The target is an ERF family protein from an unclassified Methanosphaera, possibly a single domain of it.

Target sequence: MFTETNYKEEMPVNLLRKIMQARKMFKDKGISKSGYNHFQKFSYYELKDIIPEAIEICIELDIATRFTYEYDHYALKIYDLENKEETEFCMPAQEIPKEGNMNNQLQNLGKVQTYIRRYLYMQFLDITENDVVDASNTKNDPAKKPRNKNLKYPVL

Starting binder sequence: MSSLTPEERESRRVVLKMFLNAPRGMSRFQLMHLLQYLDPGMSPEEVEREVDAAMAEVAEERAARQ

This is the structural model for those sequences.
């Protein structure tokens, strides 16, 4: 008879538990939001609010993170250094065209990557700032998705 | 009145399209927030027009490839 233990052992259960711990630790810090959208009238976390706290939490939980851009997505990779498990949060994106005005595209690239990195850390730490904006991306959270263990990104 | 130069509008269009052409990428609201993040001086009306125009362009391009 086929056993379920192989699938359960392949799930990053220890890392998923650490992710839930990280979410609680961030929430308990009560960090102030430094961004404000004057037109839509809401406060939001900027990357500078998130990263120092995320580093502290990850060091405590023995987690490493790495932000990468592949040909068809951005990813925040999460590594459990203690248990040698990994998972990721993804934002699908088409590769930036290499032709055209490269100076404008390169100037945008840093701001785009800062925005996407902020977004992926929000998914990692389950940070919300606007229910309408955040609701569309819970599908990318590996802690909230059963079954898909070999994801490059959740939208597959 | 648009606050973007033609060159800036083209550059922003390219960024919006990289996420619009990806399956299940950013939602309309996420694209609006991204655009306001890139250009904080844009009014909500400008942001909405630019995002909707990019979405329409991608939809037309997809229909033409069918």
């Amino acid at each position: 008879m086929f056993t379920e233990t192989n699938y359960k052992e392949e799930m990053p259960v220890n890392l998923l538990r650490k992710i839930m711990q990280a979410r609680k630790m961030f929430k308990d810090k009560g960090i102030s939001k430094s961004g404000y959208n004057h037109f839509q009238k809401f406060s939001y976390y900027e990357l500078k609010d998130i990263i120092p706290e995320a580093i502290e939490i990850c060091i405590e939980l023995d987690i490493a993170t790495r932000f990468t851009y592949e040909y068809d997505h951005y990813a925040l990779k999460i590594y459990d250094l203690e248990n040698k498990e990994e998972t990721e949060f993804c934002m699908p994106a088409q590769e930036i065209p290499k032709e055209g005005n490269m100076n404008n595209q390169l100037q945008n690239l840093g701001k785009v990557q800062t925005y996407i990195r902020r977004y992926l850390y929000m998914q990692f730490l389950d940070i919300t700032e606007n229910d309408v904006v955040d609701a569309s991306n819970t599908k990318n959270d590996p802690a909230k998705k059963p079954r898909n263990k070999n994801l490059k990104y959740p939208v597959l | 009145m648009s606050s973007l130069t033609p060159e800036e509008r083209e550059s922003r269009r390219v960024v919006l399209k990289m996420f619009l052409n990806a399956p299940r990428g950013m939602s309309r609201f996420q694209l609006m927030h991204l655009l306001q993040y890139l250009d904080p001086g844009m009014s909500p009306e400008e942001v909405e027009r630019e995002v909707d125009a990019a979405m329409a362009e991608v939809a037309e391009e997809r229909a033409a490839r069918q």

All structures and binding effects described here are model predictions, and experiments might show otherwise.

## Mutant 1: F19L

Phe19, in the binder's first helix, lay against the target's Tyr74, Met91, Ala93, Val112 and Ile116. Benchmarked against the running best, still the starting design, the F19L mutant ranked far lower for predicted binding and was dropped. It could not be placed reliably on the target. Leucine is hydrophobic too, but probably lacked the size and flat face needed to cover this broad patch.

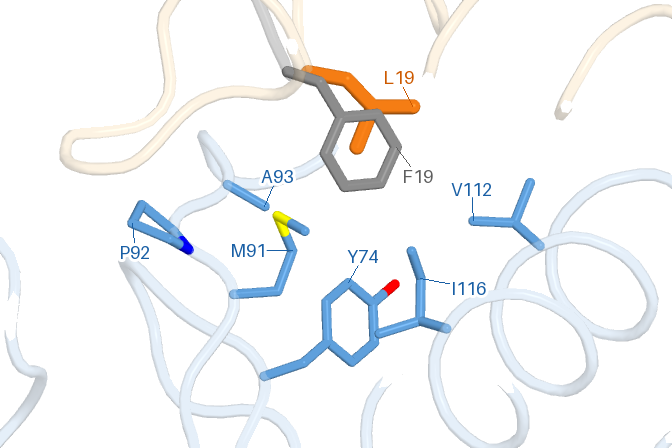
F19L by the target's Tyr74, Met91, Val112 and Ile116, with the old side chain gray, the new one orange and target residues blue. The close-ups each come from a single predicted structure, whose polar contacts are dashed; some don't hold up in repeat predictions, and the text doesn't count them.

## Mutant 2: L38Q and P40V

Leu38, in the binder's second helix, touched the target's Lys111 and Val112, its backbone hydrogen-bonding to Lys111. The loop residue Pro40 only grazed the target's Phe39. Applied to the running best, L38Q with P40V was predicted to disfavor binding heavily, and both were discarded. No dependable binding geometry emerged. A polar amide may have suited Leu38's greasy contact poorly, though losing proline's rigidity could also have mattered.

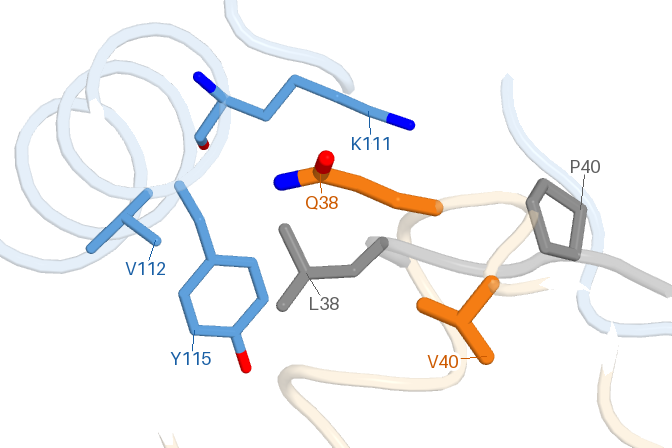
L38Q and P40V, with the target's Lys111, Val112 and Tyr115.

## Mutant 3: F19H and S43E

Phe19 again stood to lose its hydrophobic partners' usual neighbor, this time to histidine, while Ser43, in a binder loop, just brushed the target's Phe39. In the F19H/S43E mutant, the modelled bond with the target was much weaker than in the running best, and neither change was kept. Its placement was uncertain. S43E may have contributed, but the results with leucine and the more polar histidine together suggested that position 19 needed both bulk and hydrophobicity.

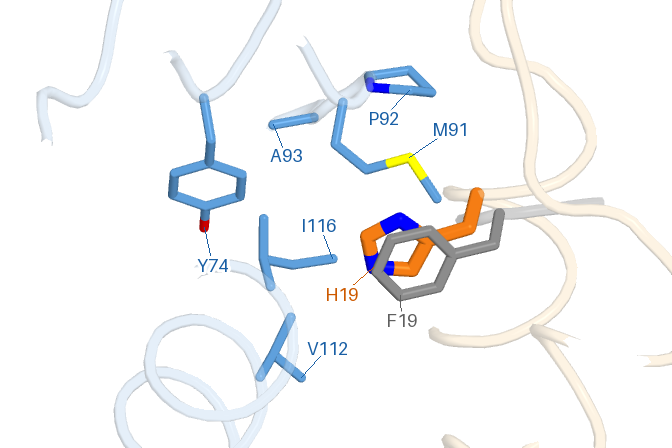
F19H among the target's Tyr74, Met91, Ala93, Val112 and Ile116.

## Mutant 4: A22R

Ala22, in the loop after the binder's first helix, rested on the target's Pro92 and Ala93. Benchmarked against the running best, the A22R mutant ranked lower for predicted binding, so alanine stayed. The model found no convincing arrangement for the complex. A long, charged side chain probably fitted badly where a methyl group had sat close to nonpolar residues.

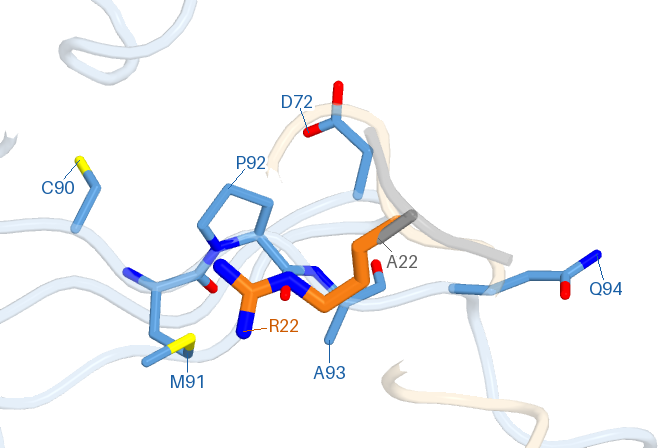
A22R near the target's Met91, Pro92 and Ala93.

## Mutant 5: N21H and F29L

Asn21, in the binder's first helix, hydrogen-bonded to the target's Gln94, whereas Phe29, in the second, had no consistent partner. Applied to the running best, N21H with F29L was roughly neutral for predicted binding and was not adopted. His21 touched Gln94 without the hydrogen bond, Leu29 reached the target's Ser136, and the binder's Gln36 lost its bond to the target's Asn37. Either these bonds mattered little, or gains offset the losses.

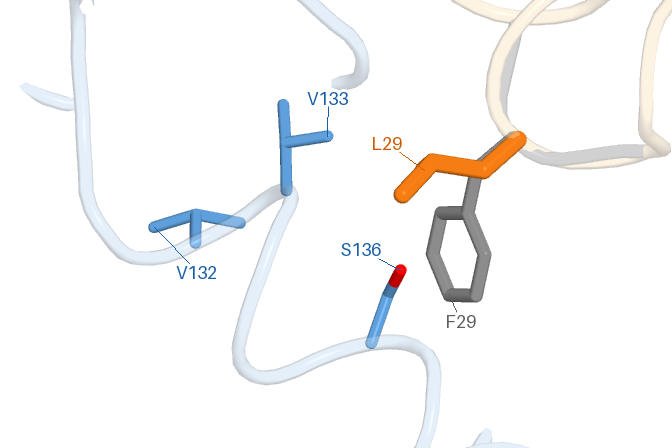
F29L with the target's Val132, Val133 and Ser136.

## Mutant 6: V14T, V15I and M32I

In the binder's first helix, Val14 met the target's Pro97 and Gln105, and Val15 met its Asn108 and Val112. Met32, in the second helix, skimmed the target's Gln40. In the V14T/V15I/M32I mutant, the computed bond with the target was stronger than in the running best, and all three changes were carried forward.

The binder shifted, bringing Thr14 against the target's Gln94 and Pro97, Ile15 against Ile96 and Val112, and Ile32 against Phe39 and Gln40. Hydrogen bonds to the target's Asn108 and Gln94 were lost, and the binder's Glu8 came near the like-charged target Glu99. Better hydrophobic packing plausibly outweighed these costs, although no single change could be credited.

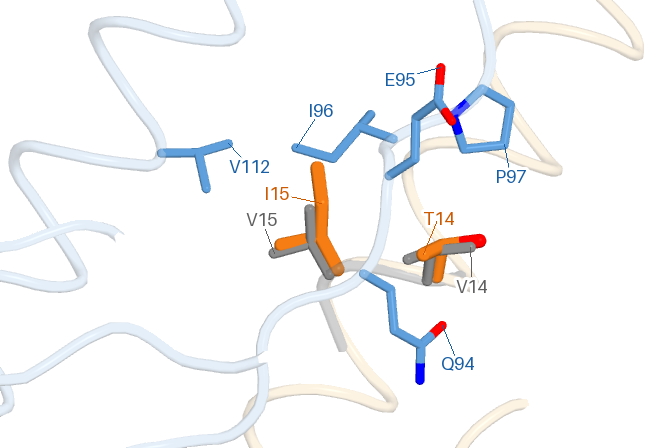
V14T and V15I beside the target's Gln94, Ile96, Pro97 and Val112.

## Mutant 7: I15L, L34F and L38E

The binder's Ile15 contacted the target's Ile96 and Val112, while its second helix set Leu34 against Tyr115 and Leu38 against Lys111. Benchmarked against the new running best, the I15L/L34F/L38E mutant ranked far lower for predicted binding and was set aside. No trustworthy complex was obtained. Glutamate might have paired with Lys111, but, like glutamine earlier, it removed a hydrophobic side chain. Altered shape at positions 15 and 34 could equally have been responsible.

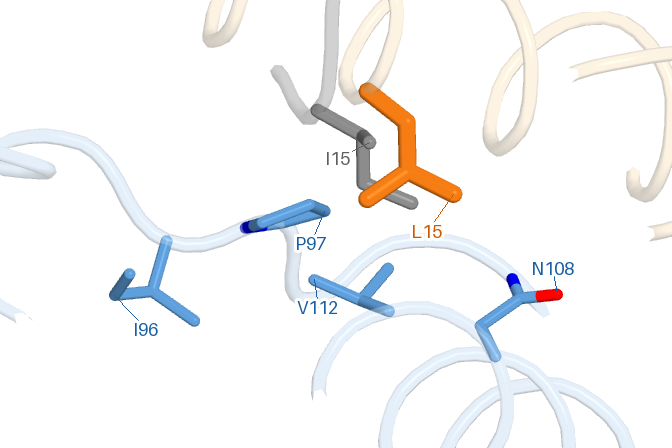
I15L with the target's Ile96, Pro97, Asn108 and Val112.

## Mutant 8: P23F and F29Y

The binder's loop residue Pro23 touched the target's Cys90 and Met91. Phe29 now lay against the target's Gln40 and Phe42, with a backbone hydrogen bond to Gln40. Applied to the running best, P23F with F29Y disfavored binding in the model, and neither was retained. Phe23 kept only Met91 and Tyr29 only Phe42, while the binder's Phe19 and Ala22 lost the target's Tyr119. The added bulk may have unseated the loop and nearby helix.

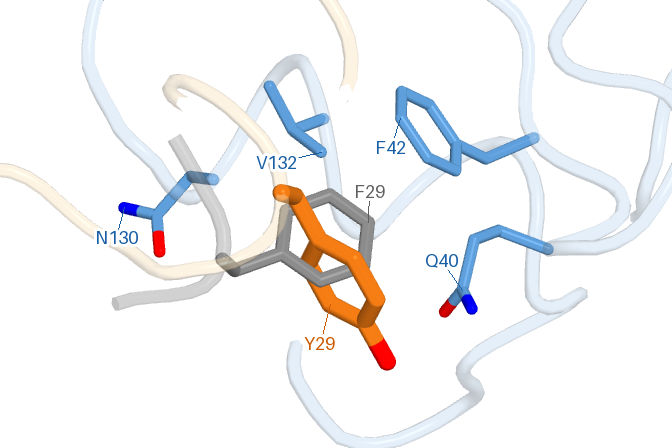
F29Y near the target's Gln40, Phe42, Asn130 and Val132.

## Mutant 9: I15F, Q36N and E48R

Ile15 adjoined the target's Ile96 and Val112. The binder's Gln36 hydrogen-bonded to the target's Asn37 and touched Phe39, which Glu48, in the third helix, hardly reached. In the I15F/Q36N/E48R mutant, the predicted bond with the target was far weaker than in the running best, and the changes were dropped. Its position on the target was unresolved. Phenylalanine may have crowded site 15, or the shorter asparagine fallen short of Asn37, but the three effects could not be separated.

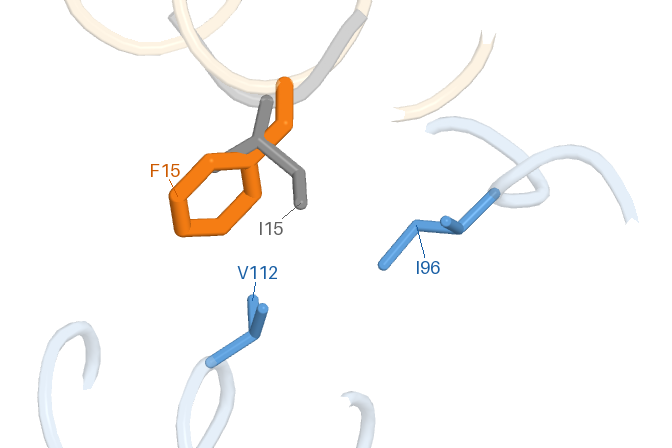
I15F beside the target's Ile96 and Val112.

## Mutant 10: E7S and F29K

Glu7, early in the binder's first helix, touched the target's Glu99, and Phe29 still engaged Gln40 and Phe42. Benchmarked against the running best, the E7S/F29K mutant ranked about equally for predicted binding and was not taken up. Ser7 made only glancing contact. Lys29 preserved both partners and the backbone bond to Gln40, perhaps because its long aliphatic stem could stand in for the ring.

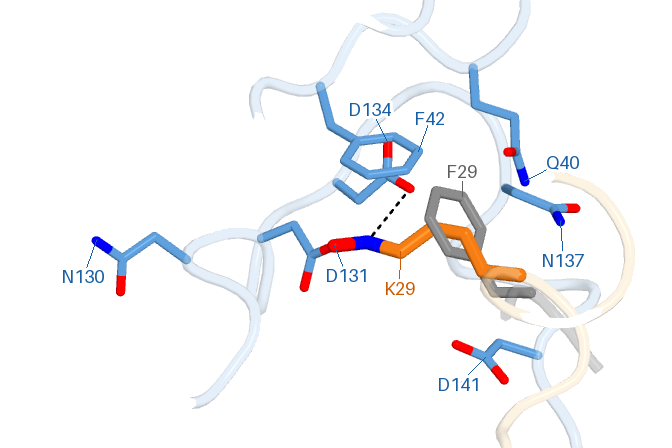
F29K with the target's Gln40, Phe42, Asn130 and Asp131.

## Mutant 11: E8R and L34K

The binder's Glu8 sat close to the target's similarly charged Glu99, and Leu34 leaned on the target's Tyr115. Applied to the running best, E8R with L34K was predicted to disfavor binding strongly, so both were abandoned. The binder could not be located with confidence. Arg8 should in principle have relieved a repulsion, which cast suspicion on Lys34, a charge placed at a hydrophobic contact near the target's Arg118. Neither change was tested alone.

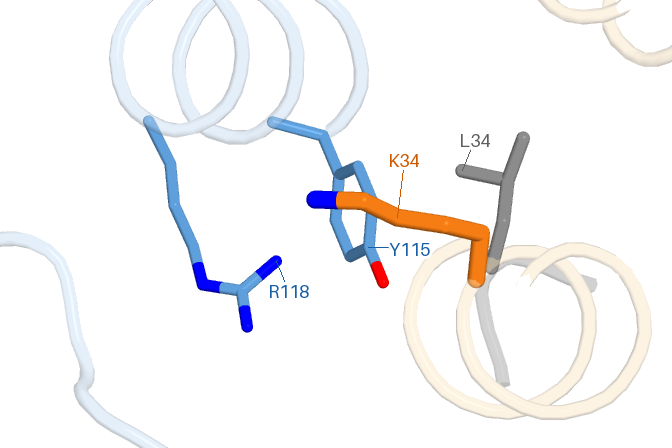
L34K near the target's Tyr115 and Arg118.

## Mutant 12: R24A

Arg24, in the loop between the binder's first two helices, touched and hydrogen-bonded to the target's Gln123. In the R24A mutant, the modelled bond with the target was stronger than in the running best, which it replaced. Ala24 still touched Gln123 without the hydrogen bond, and the binder's Pro23 lost the target's Cys90. These contacts did not explain the gain, though immobilizing a flexible arginine may have cost more than its bond returned.

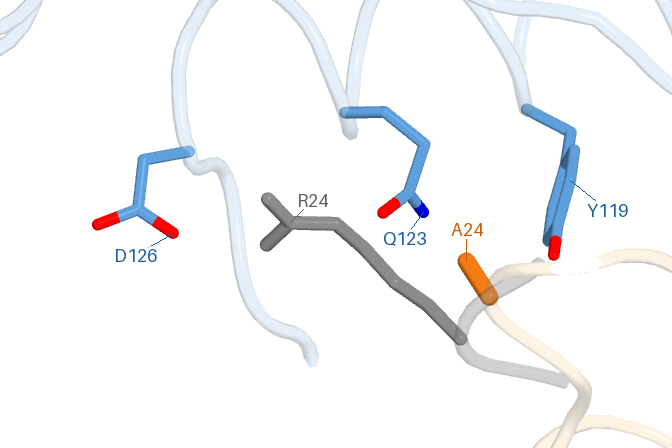
R24A with the target's Tyr119, Gln123 and Asp126.

## Mutant 13: M26E

Met26, in the same binder loop, lay across the target's Tyr115 and Tyr119. Benchmarked against the running best, the M26E mutant ranked about equally for predicted binding, and methionine remained. Glu26 held only Tyr119, and small gains and losses appeared elsewhere. The site was perhaps exposed enough to tolerate a charge.

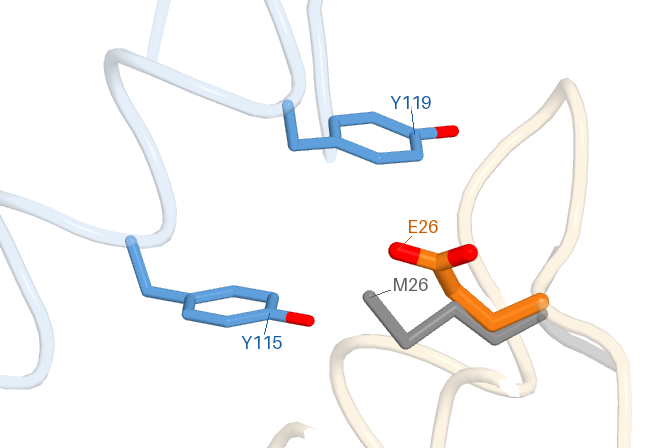
M26E beside the target's Tyr115 and Tyr119.

## Mutant 14: R28E and I32L

In the binder's second helix, Arg28 abutted the target's like-charged Arg147, and Ile32 contacted Phe39 and Gln40. Applied to the running best, R28E with I32L disfavored predicted binding and was discarded. The binder moved, leaving Glu28 only marginally in touch with the target's Pro146 and Tyr153, and Leu32 with Gln40. The charge reversal produced no salt bridge, and lost packing against Phe39 was a plausible cost.

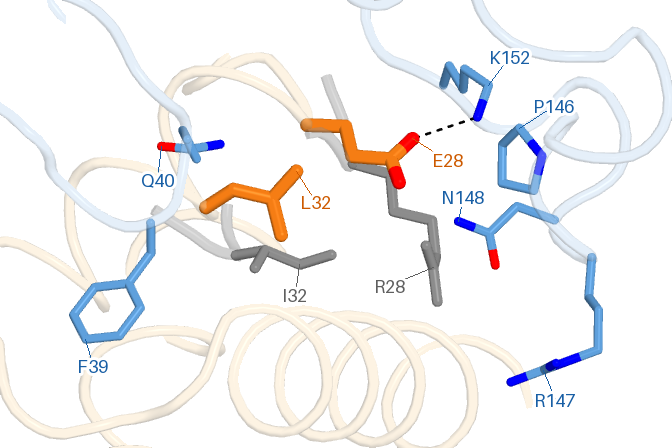
R28E and I32L with the target's Phe39, Gln40, Pro146 and Arg147.

## Mutant 15: Q30E and D39S

Gln30, in the binder's second helix, lightly brushed the target's Tyr115, Met122 and Glu129, while the loop residue Asp39 had no regular partner. In the Q30E/D39S mutant, the computed bond with the target was stronger than in the running best, and both changes were kept. Glu30 settled against Glu129, and Ser39 remained free. The binder's His33 exchanged its hydrogen bond to the target's Tyr115 for one to Asn37. With two acidic residues now adjacent, the contacts offered no clear explanation.

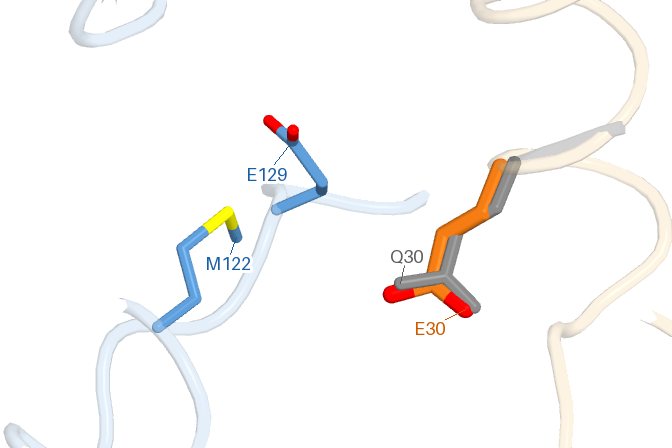
Q30E near the target's Met122 and Glu129.

## Mutant 16: F29H

The binder's Phe29 now touched the target's Gln40, Phe42, Glu129, Asn130 and Asp131, retaining its backbone bond to Gln40. Benchmarked against the running best, the F29H mutant ranked lower for predicted binding and was dropped. His29 kept only Phe42. Like tyrosine, and unlike lysine, it lost Gln40, suggesting that since the shift in mutant 6 this contact had mattered more than aromaticity.

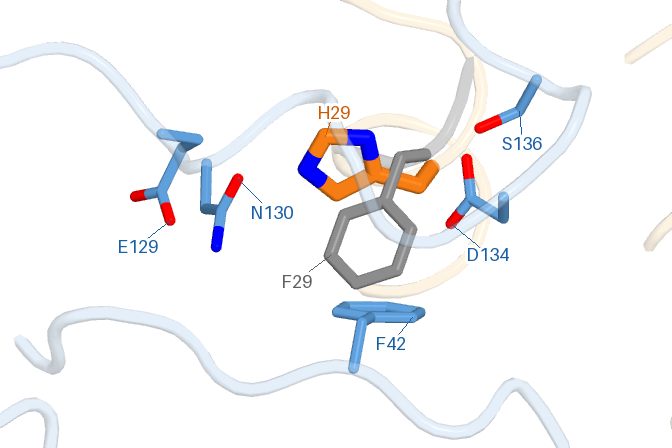
F29H with the target's Phe42, Glu129 and Asn130.

## What the predictions favored

The best design was mutant 15, carrying V14T, V15I, R24A, Q30E, M32I and D39S. It ranked far above the start for predicted binding, with a confidently modelled interface.

Final binder sequence: MSSLTPEERESRRTILKMFLNAPAGMSRFELIHLLQYLSPGMSPEEVEREVDAAMAEVAEERAARQ

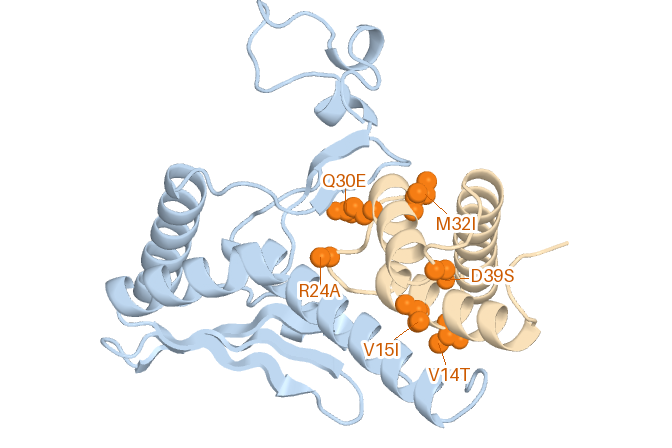
The final complex, with the target pale blue, the binder pale orange and side chains differing from the start as orange spheres.

The predictions favored a large hydrophobic ring at binder position 19, finally set against the target's Met91, Tyr115, Ile116 and Tyr119, with small alanines at 22 and 24. Position 29 did best with a side chain that preserved contact with the target's Gln40 and Phe42. Evidence from combined changes also supported isoleucine at 15 against the target's Ile96 and Val112, isoleucine at 32 against Phe39, and leucines at 34 and 38 against Tyr115 and Lys111. The binder's His33 and Gln36 supplied hydrogen bonds to the target's Asn37.

The predictions argued against shrinking Phe19, putting a bulky charged residue at 22, placing polar rings at 29 and, less certainly, making 34 or 38 polar. Changes that removed an apparent charge repulsion brought no predicted gain in the combinations tried, so close nonpolar fit appeared the better guide on this target.